# Designing a minibinder for the sigma 54 modulation protein

The target is SSU ribosomal protein S30P / sigma 54 modulation protein, from Enterobacterales.

Target sequence: MLVNITSKQMEITPAIRSHVEDRLNKLNKWQVNLINPHIVLSKEPQGFLVDATIGTPNGTLVASAKHEDMYTAINELLTKLERQLNKVQHKGEARRADHSVKESNLNLEI

Starting binder sequence: QSRRERNLAFFRANMGEGGFLGVLLRMRRANPGRFRALLREMRRRREAGEAQDGEDEHERFTVEELELMIDAYEAILAAQ

Every structure and outcome described here is a computed prediction, and none has been tested in the laboratory.

1. The first step makes the change Glu59→Leu in a binder loop, where the glutamate only grazes the target's Gly59 and Thr60. It is expected to make little difference, so the starting design remains the baseline. The binder shifts, and the leucine finds no lasting partner, which suggests that a nonpolar side chain has little to gain here.

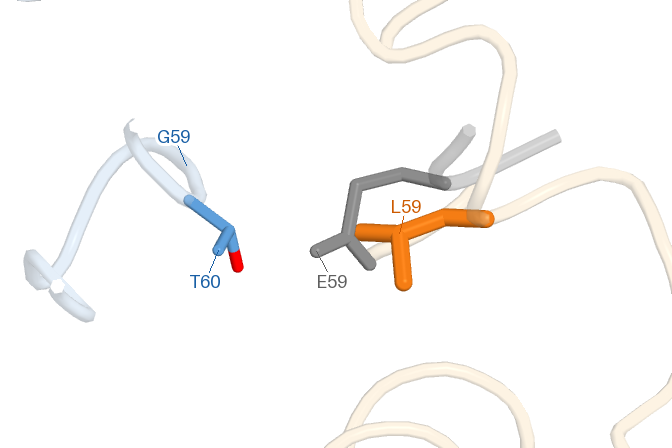
Glu59→Leu beside target Gly59 and Thr60, with the old side chain in gray, the new one in orange and target residues in blue. These views use one predicted model apiece and draw its polar contacts as dashes; the discussion ignores those that don't recur across predictions.

2. Arg45→Leu replaces an arginine in the binder's third helix that lightly brushes the target from Thr56 to Gly59. The change is expected to hurt badly and is dropped. The variant cannot be placed reliably on the target. Such light contacts do not readily explain the loss, although arginine's reach and hydrogen-bonding ability may matter beside this target loop.

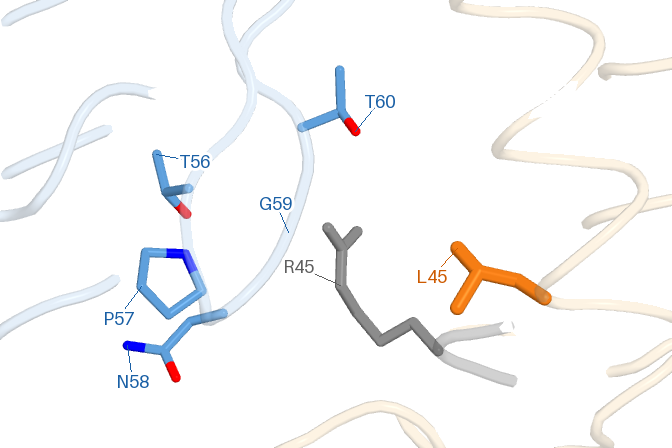
Arg45→Leu, overlaid on the baseline pose, with target Thr56 through Thr60.

3. Arg26→Ser and Arg45→Thr are made together. In the binder's second helix, Arg26 lies against target Leu49 and forms a salt bridge with Asp51, while binder Arg45 skims target Thr56 to Gly59. The pair is expected to hurt severely and is set aside. No dependable binding arrangement emerges, and this step cannot divide the blame between the changes.

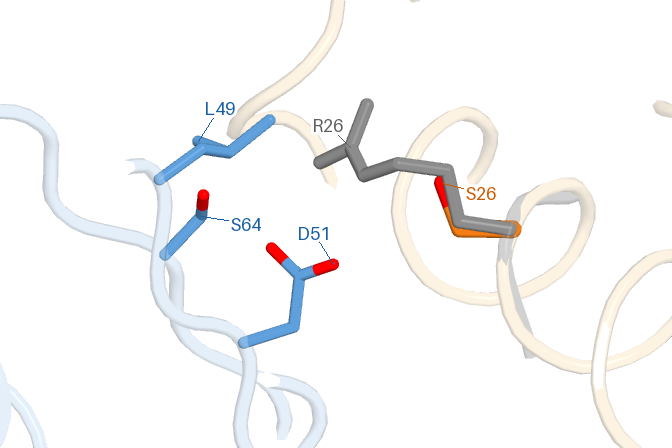
Arg26→Ser, overlaid on the baseline pose, with target Leu49, Asp51 and Ser64.

4. Gly54→Glu and Asp56→Leu alter binder loop residues that have no consistent contact with the target. Together they are expected to help, and both enter the baseline. The binder repositions, with Leu56 resting against target Gly59, Gln84 and Val88 while Glu54 stays free. Binder Arg34 leaves target Asn4 and gains hydrogen bonds to Thr53, and binder Arg45 settles against target Asn58. Covering the nonpolar Val88 is a plausible benefit, though neither change is tested alone.

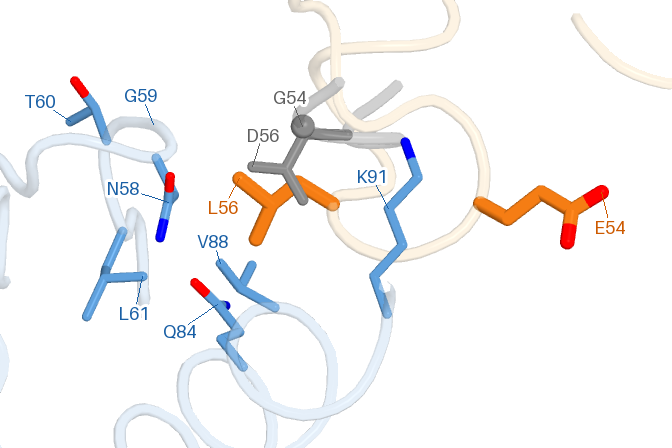
Gly54→Glu and Asp56→Leu, with target residues including Gly59, Gln84, Val88 and Lys91.

5. Leu56→Glu changes the binder residue lying against target Gly59, Gln84 and Val88. This is expected to hurt greatly, so leucine stays. The glutamate holds no steady contact, the binder moves, and its Glu55 comes away from target Lys87. A carboxylate is costly to remove from water, and it probably suits this partly nonpolar patch poorly.

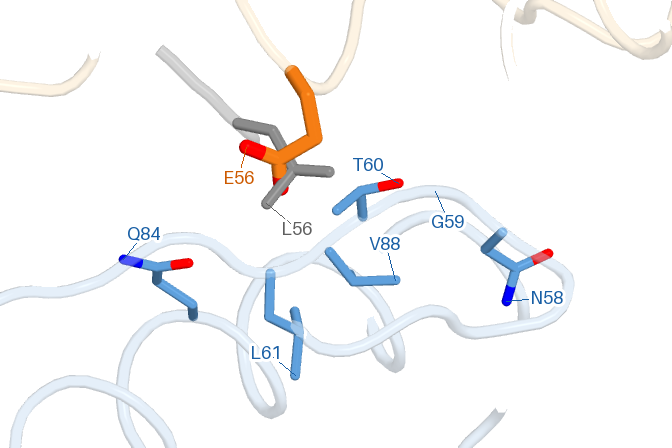
Leu56→Glu, with target Asn58 through Leu61, Gln84 and Val88.

6. This step combines Leu38→Pro with Glu59→Gln. Binder Leu38, in the third helix, leans on target Thr60, and binder Glu59 is in faint contact with target Gly59 and Thr60. The combination is expected to hurt badly and is discarded. The binder's placement becomes uncertain. Proline lacks the backbone NH that a helix uses for hydrogen bonding, making it the likelier cause, but its effect is not isolated.

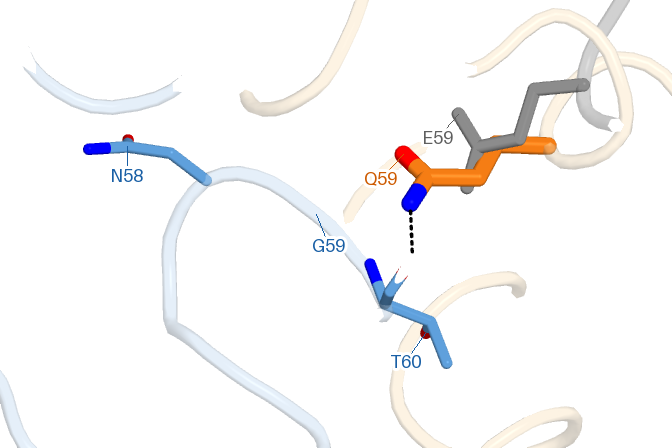
Glu59→Gln, with target Asn58, Gly59 and Thr60.

7. Val23→Tyr enlarges a residue of the binder's second helix that nestles against target Asp51, Val62 and Ser64. The change is expected to hurt, and valine is retained. Tyrosine touches target Asp51, Ala52 and Val62 and hydrogen-bonds to Thr53. However, binder Met27 loses its contact with that threonine, and binder Arg34 loses its bonds to the target backbone at Asn36 and Thr53. The ring seems to gain contacts at its neighbors' expense.

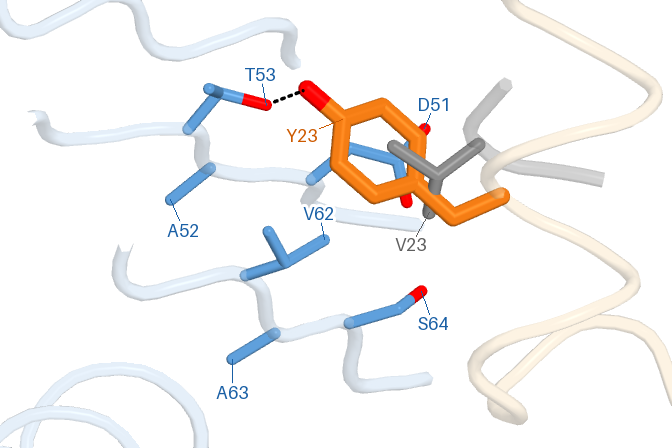
Val23→Tyr, with target Asp51 through Thr53 and Val62 through Ser64.

8. Arg26→Ala is paired with Arg34→Asn. In the baseline, binder Arg26 engages target Leu49, Asp51 and Ser64, while binder Arg34 lies on target His38 and hydrogen-bonds to it, to Thr53 and to the Asn36 backbone. Replacing both is expected to hurt severely, and the baseline stands. No trustworthy pose is found. The shorter side chains probably cannot reach these partners, though the separate cost of losing Arg34 is unknown.

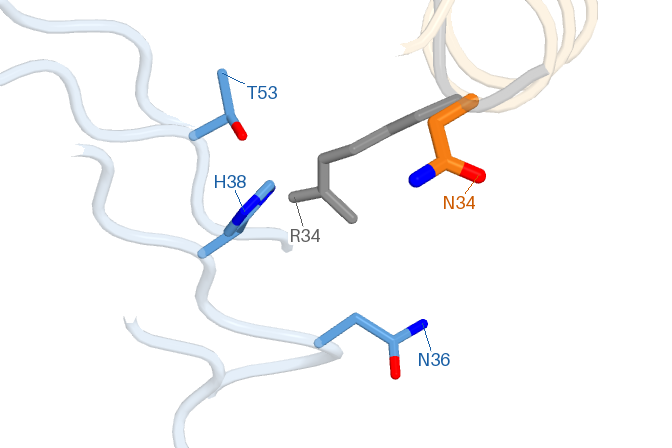
Arg34→Asn, overlaid on the baseline pose, with target Asn36, His38 and Thr53.

9. Leu68→Ala shortens a side chain in the binder's fourth helix that has no regular target partner. It is expected to help and is carried forward. Alanine makes no steady contact either, so the interface contacts do not explain the gain.

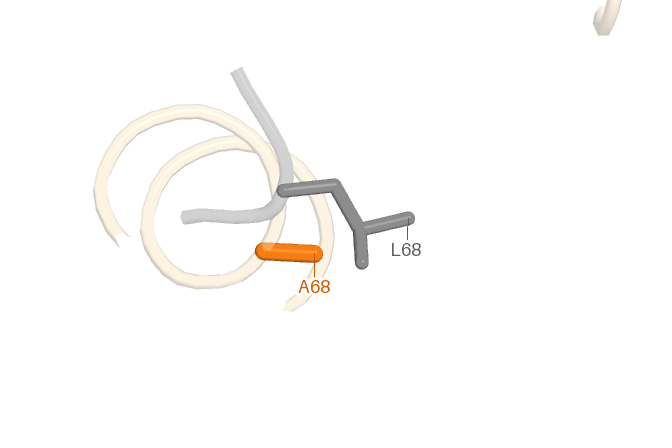
Leu68→Ala, with no target residue near enough to be drawn.

10. Leu24→Trp places a large ring in the binder's second helix, where leucine makes no sustained target contact. The change is expected neither to help nor to hurt appreciably, and it is not adopted. Tryptophan reaches target Val62, while binder His58 trades its hydrogen bond to the backbone of target Thr60 for simple packing. The gain and loss may offset each other.

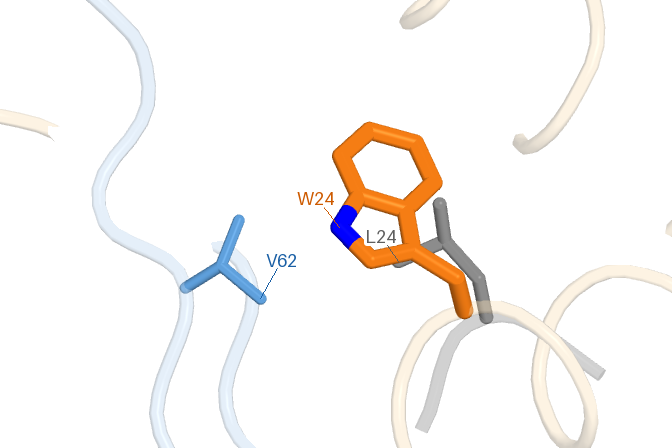
Leu24→Trp, with target Val62.

11. Gly18→Asp adds a side chain to a binder loop that just reaches target Ser64. This is expected to help, and Asp18 joins the baseline. The aspartate lies along target Ser64, Ala65 and Lys66 and forms a salt bridge with Lys80. A negative charge probably suits this lysine-flanked site, where glycine offers only backbone.

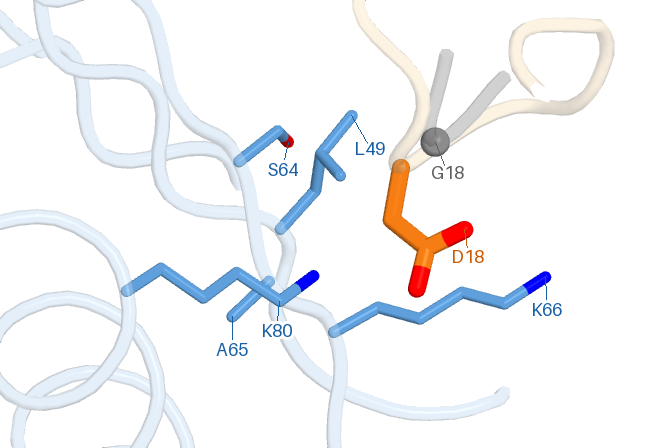
Gly18→Asp, with target Leu49, Ser64, Ala65, Lys66 and Lys80.

12. Leu56→Thr puts a smaller, polar residue where the binder's leucine meets target Gly59, Gln84 and Val88. It is expected to hurt greatly and is rejected. Threonine makes only glancing contact with target Val88, and binder Glu55 loses its hold on the same residue. Since threonine is uncharged, avoiding charge is evidently not enough, and the site appears to need leucine's nonpolar bulk and reach.

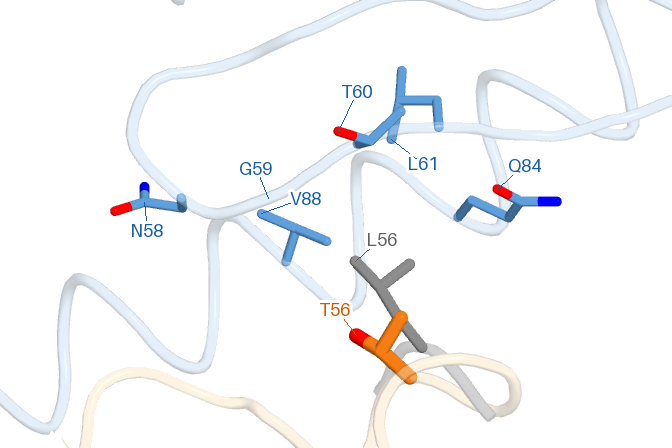
Leu56→Thr, with target Asn58 through Leu61, Gln84 and Val88.

13. Asp53→Glu lengthens an acidic binder loop residue that has no persistent target contact. The change is expected to help, and the variant becomes the baseline. Glutamate keeps the charge and likewise finds no stable partner, leaving the improvement unexplained by contacts.

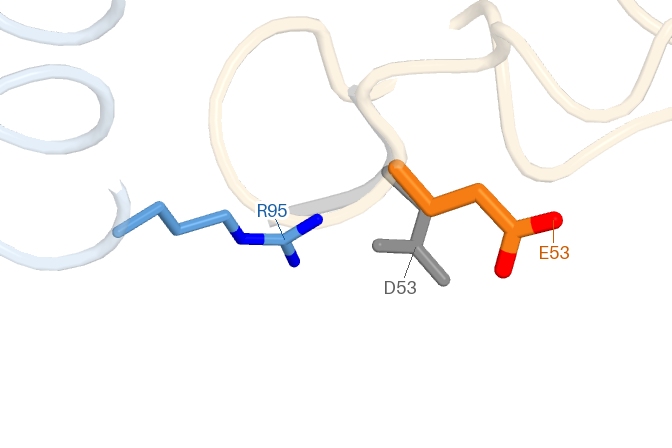
Asp53→Glu, with target Arg95.

14. Arg26→Gly removes the binder side chain that rests on target Leu49 and pairs with Asp51. Its removal is expected to hurt severely, so arginine stays. The variant has no reliable position on the target. Loss of the salt bridge and packing is a likely reason, and glycine may also loosen the helix.

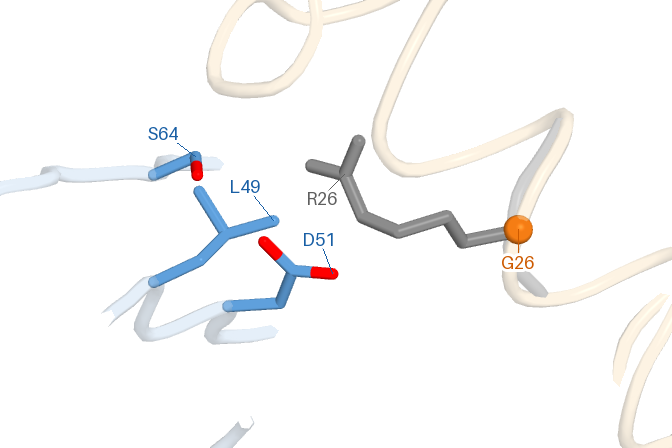
Arg26→Gly, overlaid on the baseline pose, with target Leu49, Asp51 and Ser64.

15. Arg26→Glu and Glu54→Lys reverse two binder charges. Arg26 contacts target Leu49 and Asp51, whereas binder Glu54 merely brushes target Arg95. The reversals are expected to hurt badly, and neither is kept. In an altered pose, Glu26 forms a salt bridge with target Lys66, the Lys54 backbone bonds to target Asn58, and binder Arg34 takes over target Asp51. Repulsion between Glu26 and that aspartate may drive the rearrangement, but the two changes cannot be separated here.

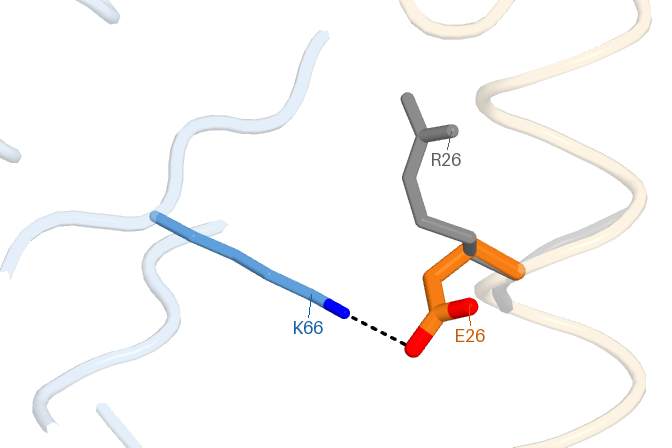
Arg26→Glu, with the baseline binder overlaid on the variant's pose beside target Lys66.

16. Arg26→Ser is now made alone, again replacing the binder's partner for target Leu49 and Asp51. It is expected to hurt greatly, and the baseline is unchanged. No convincing pose remains. Because serine fares much like glycine, flexibility alone is an unlikely explanation, and the position appears to need a long, positively charged side chain.

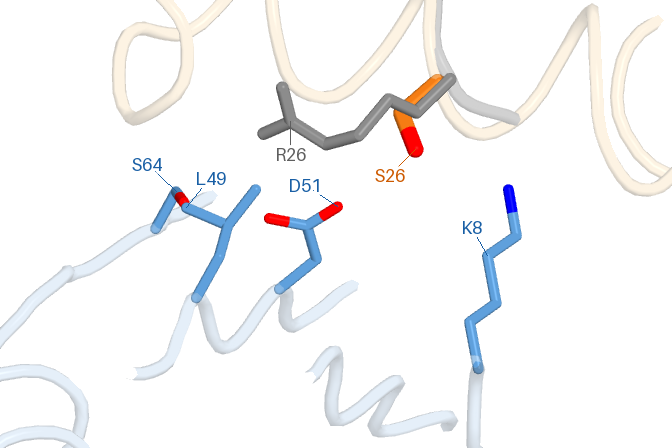
Arg26→Ser, overlaid on the baseline pose, with target Lys8, Leu49, Asp51 and Ser64.

17. Leu38→Ser exchanges the binder leucine that sits against target Thr60 for a small polar residue. The exchange is expected to hurt and is not retained. Serine hydrogen-bonds to target Thr53, and the binder shifts. Its Met27 gains contact with target His38 and Val40, but its Glu17 leaves target Leu49, and its Asp18 leaves target Ser64 and Ala65 while pairing with Lys66. Leucine's packing probably helps seat the whole binder.

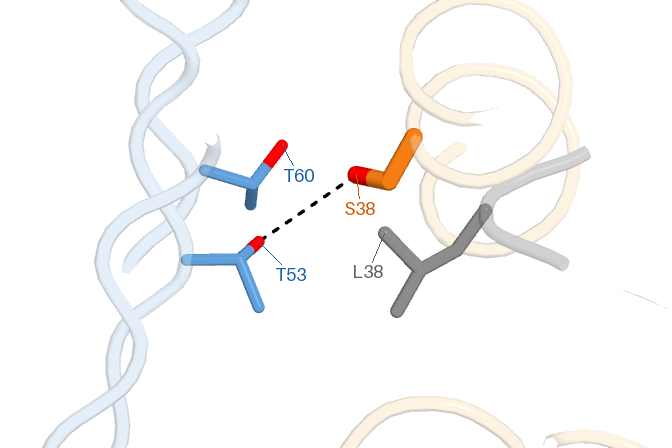
Leu38→Ser, with target Thr53 and Thr60.

18. Gln52→Trp and His58→Thr both fall in a binder loop. Gln52 touches and hydrogen-bonds to target Lys91, and His58 bonds to the backbone of target Thr60. Together the changes are expected to hurt, and both are dropped. Thr58 preserves the backbone bond, while Trp52 spreads over target Asn58, Val88, Lys91, Gly92 and Arg95. Elsewhere, binder Asp18 loses target Ser64 and Ala65, and binder Arg34 loses its hydrogen bond to target His38. These losses may outweigh the added packing, though neither change can be singled out.

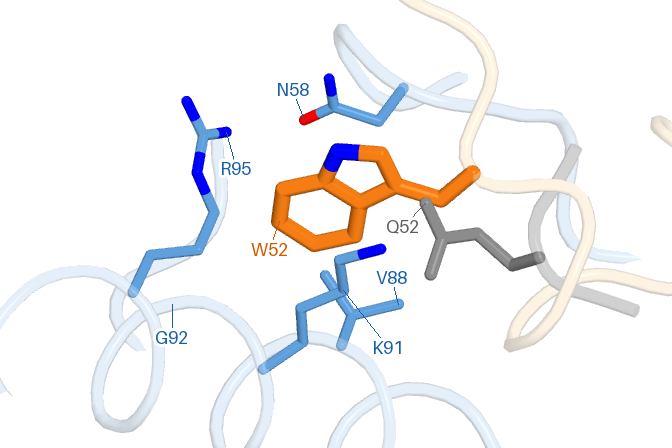
Gln52→Trp, with target Asn58, Val88, Lys91, Gly92 and Arg95.

19. Val23→Ser introduces a hydroxyl where the binder's valine fits against target Asp51, Val62 and Ser64. This is expected to hurt severely, and valine stays. Serine touches and hydrogen-bonds to Asp51 but no longer packs against Val62 or Ser64, and binder Asp18 loses packing against target Ser64 and Lys66. Taken with the tyrosine result, this suggests a site suited to a compact nonpolar group.

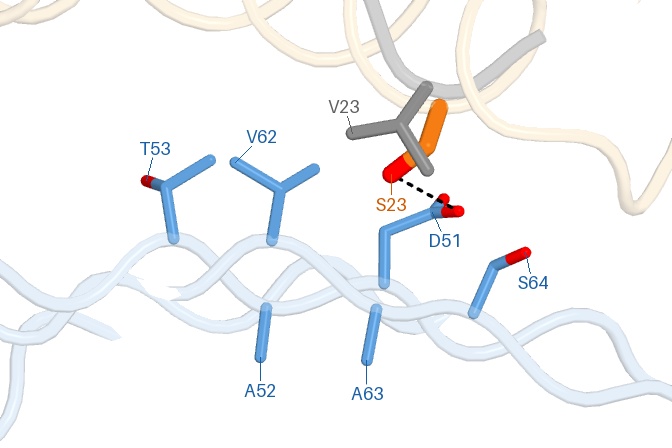
Val23→Ser, with target Asp51 through Thr53 and Val62 through Ser64.

The best design in the series is the baseline established in step 13. It carries Gly18→Asp, Asp53→Glu, Gly54→Glu, Asp56→Leu and Leu68→Ala. It is predicted to be far better than the starting design, and its interface is modelled with confidence.

Final binder sequence: QSRRERNLAFFRANMGEDGFLGVLLRMRRANPGRFRALLREMRRRREAGEAQEEELEHERFTVEELEAMIDAYEAILAAQ

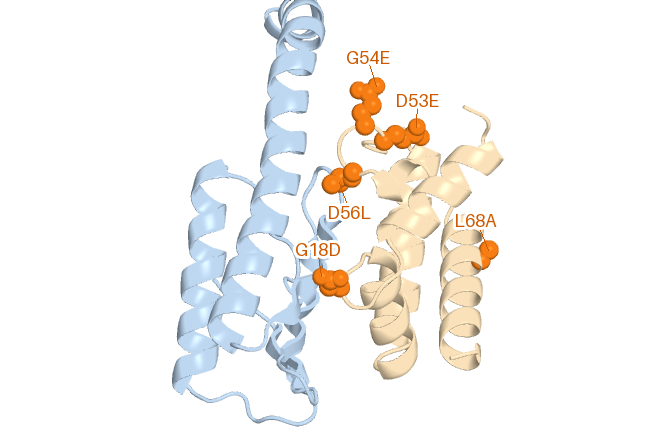
The whole final complex, with the target in pale blue, the binder in pale orange and side chains that differ from the start as orange spheres.

Against the target's strands, the predictions favor a long, positive side chain at binder position 26, where arginine pairs with target Asp51 and covers Leu49. They also favor a compact nonpolar residue at position 23, which shares target Val62 with binder Phe20, and leucine at position 38 against target Thr60. Toward the helical part of the site, they favor aspartate at position 18 for target Lys80 and leucine's nonpolar bulk at position 56 for target Gln84 and Val88.

The predictions also support keeping binder Arg45, which in the final model hydrogen-bonds to the target backbone at Pro57 and Asn58. Binder Arg34, Gln52 and His58 supply further hydrogen bonds, although none is tested alone. Glu53 and Ala68 in the binder are favored for reasons the contacts do not reveal.

The predictions disfavor short residues at position 26, leucine at 45, small polar residues at 23, 38 or 56, an acid at 56 and a bulky ring at 23. An acid at 26 and proline at 38 also look unfavorable, though each appears only in a paired change. On this target, an added contact is not expected to pay off if it displaces the packing and charge pairing already in place.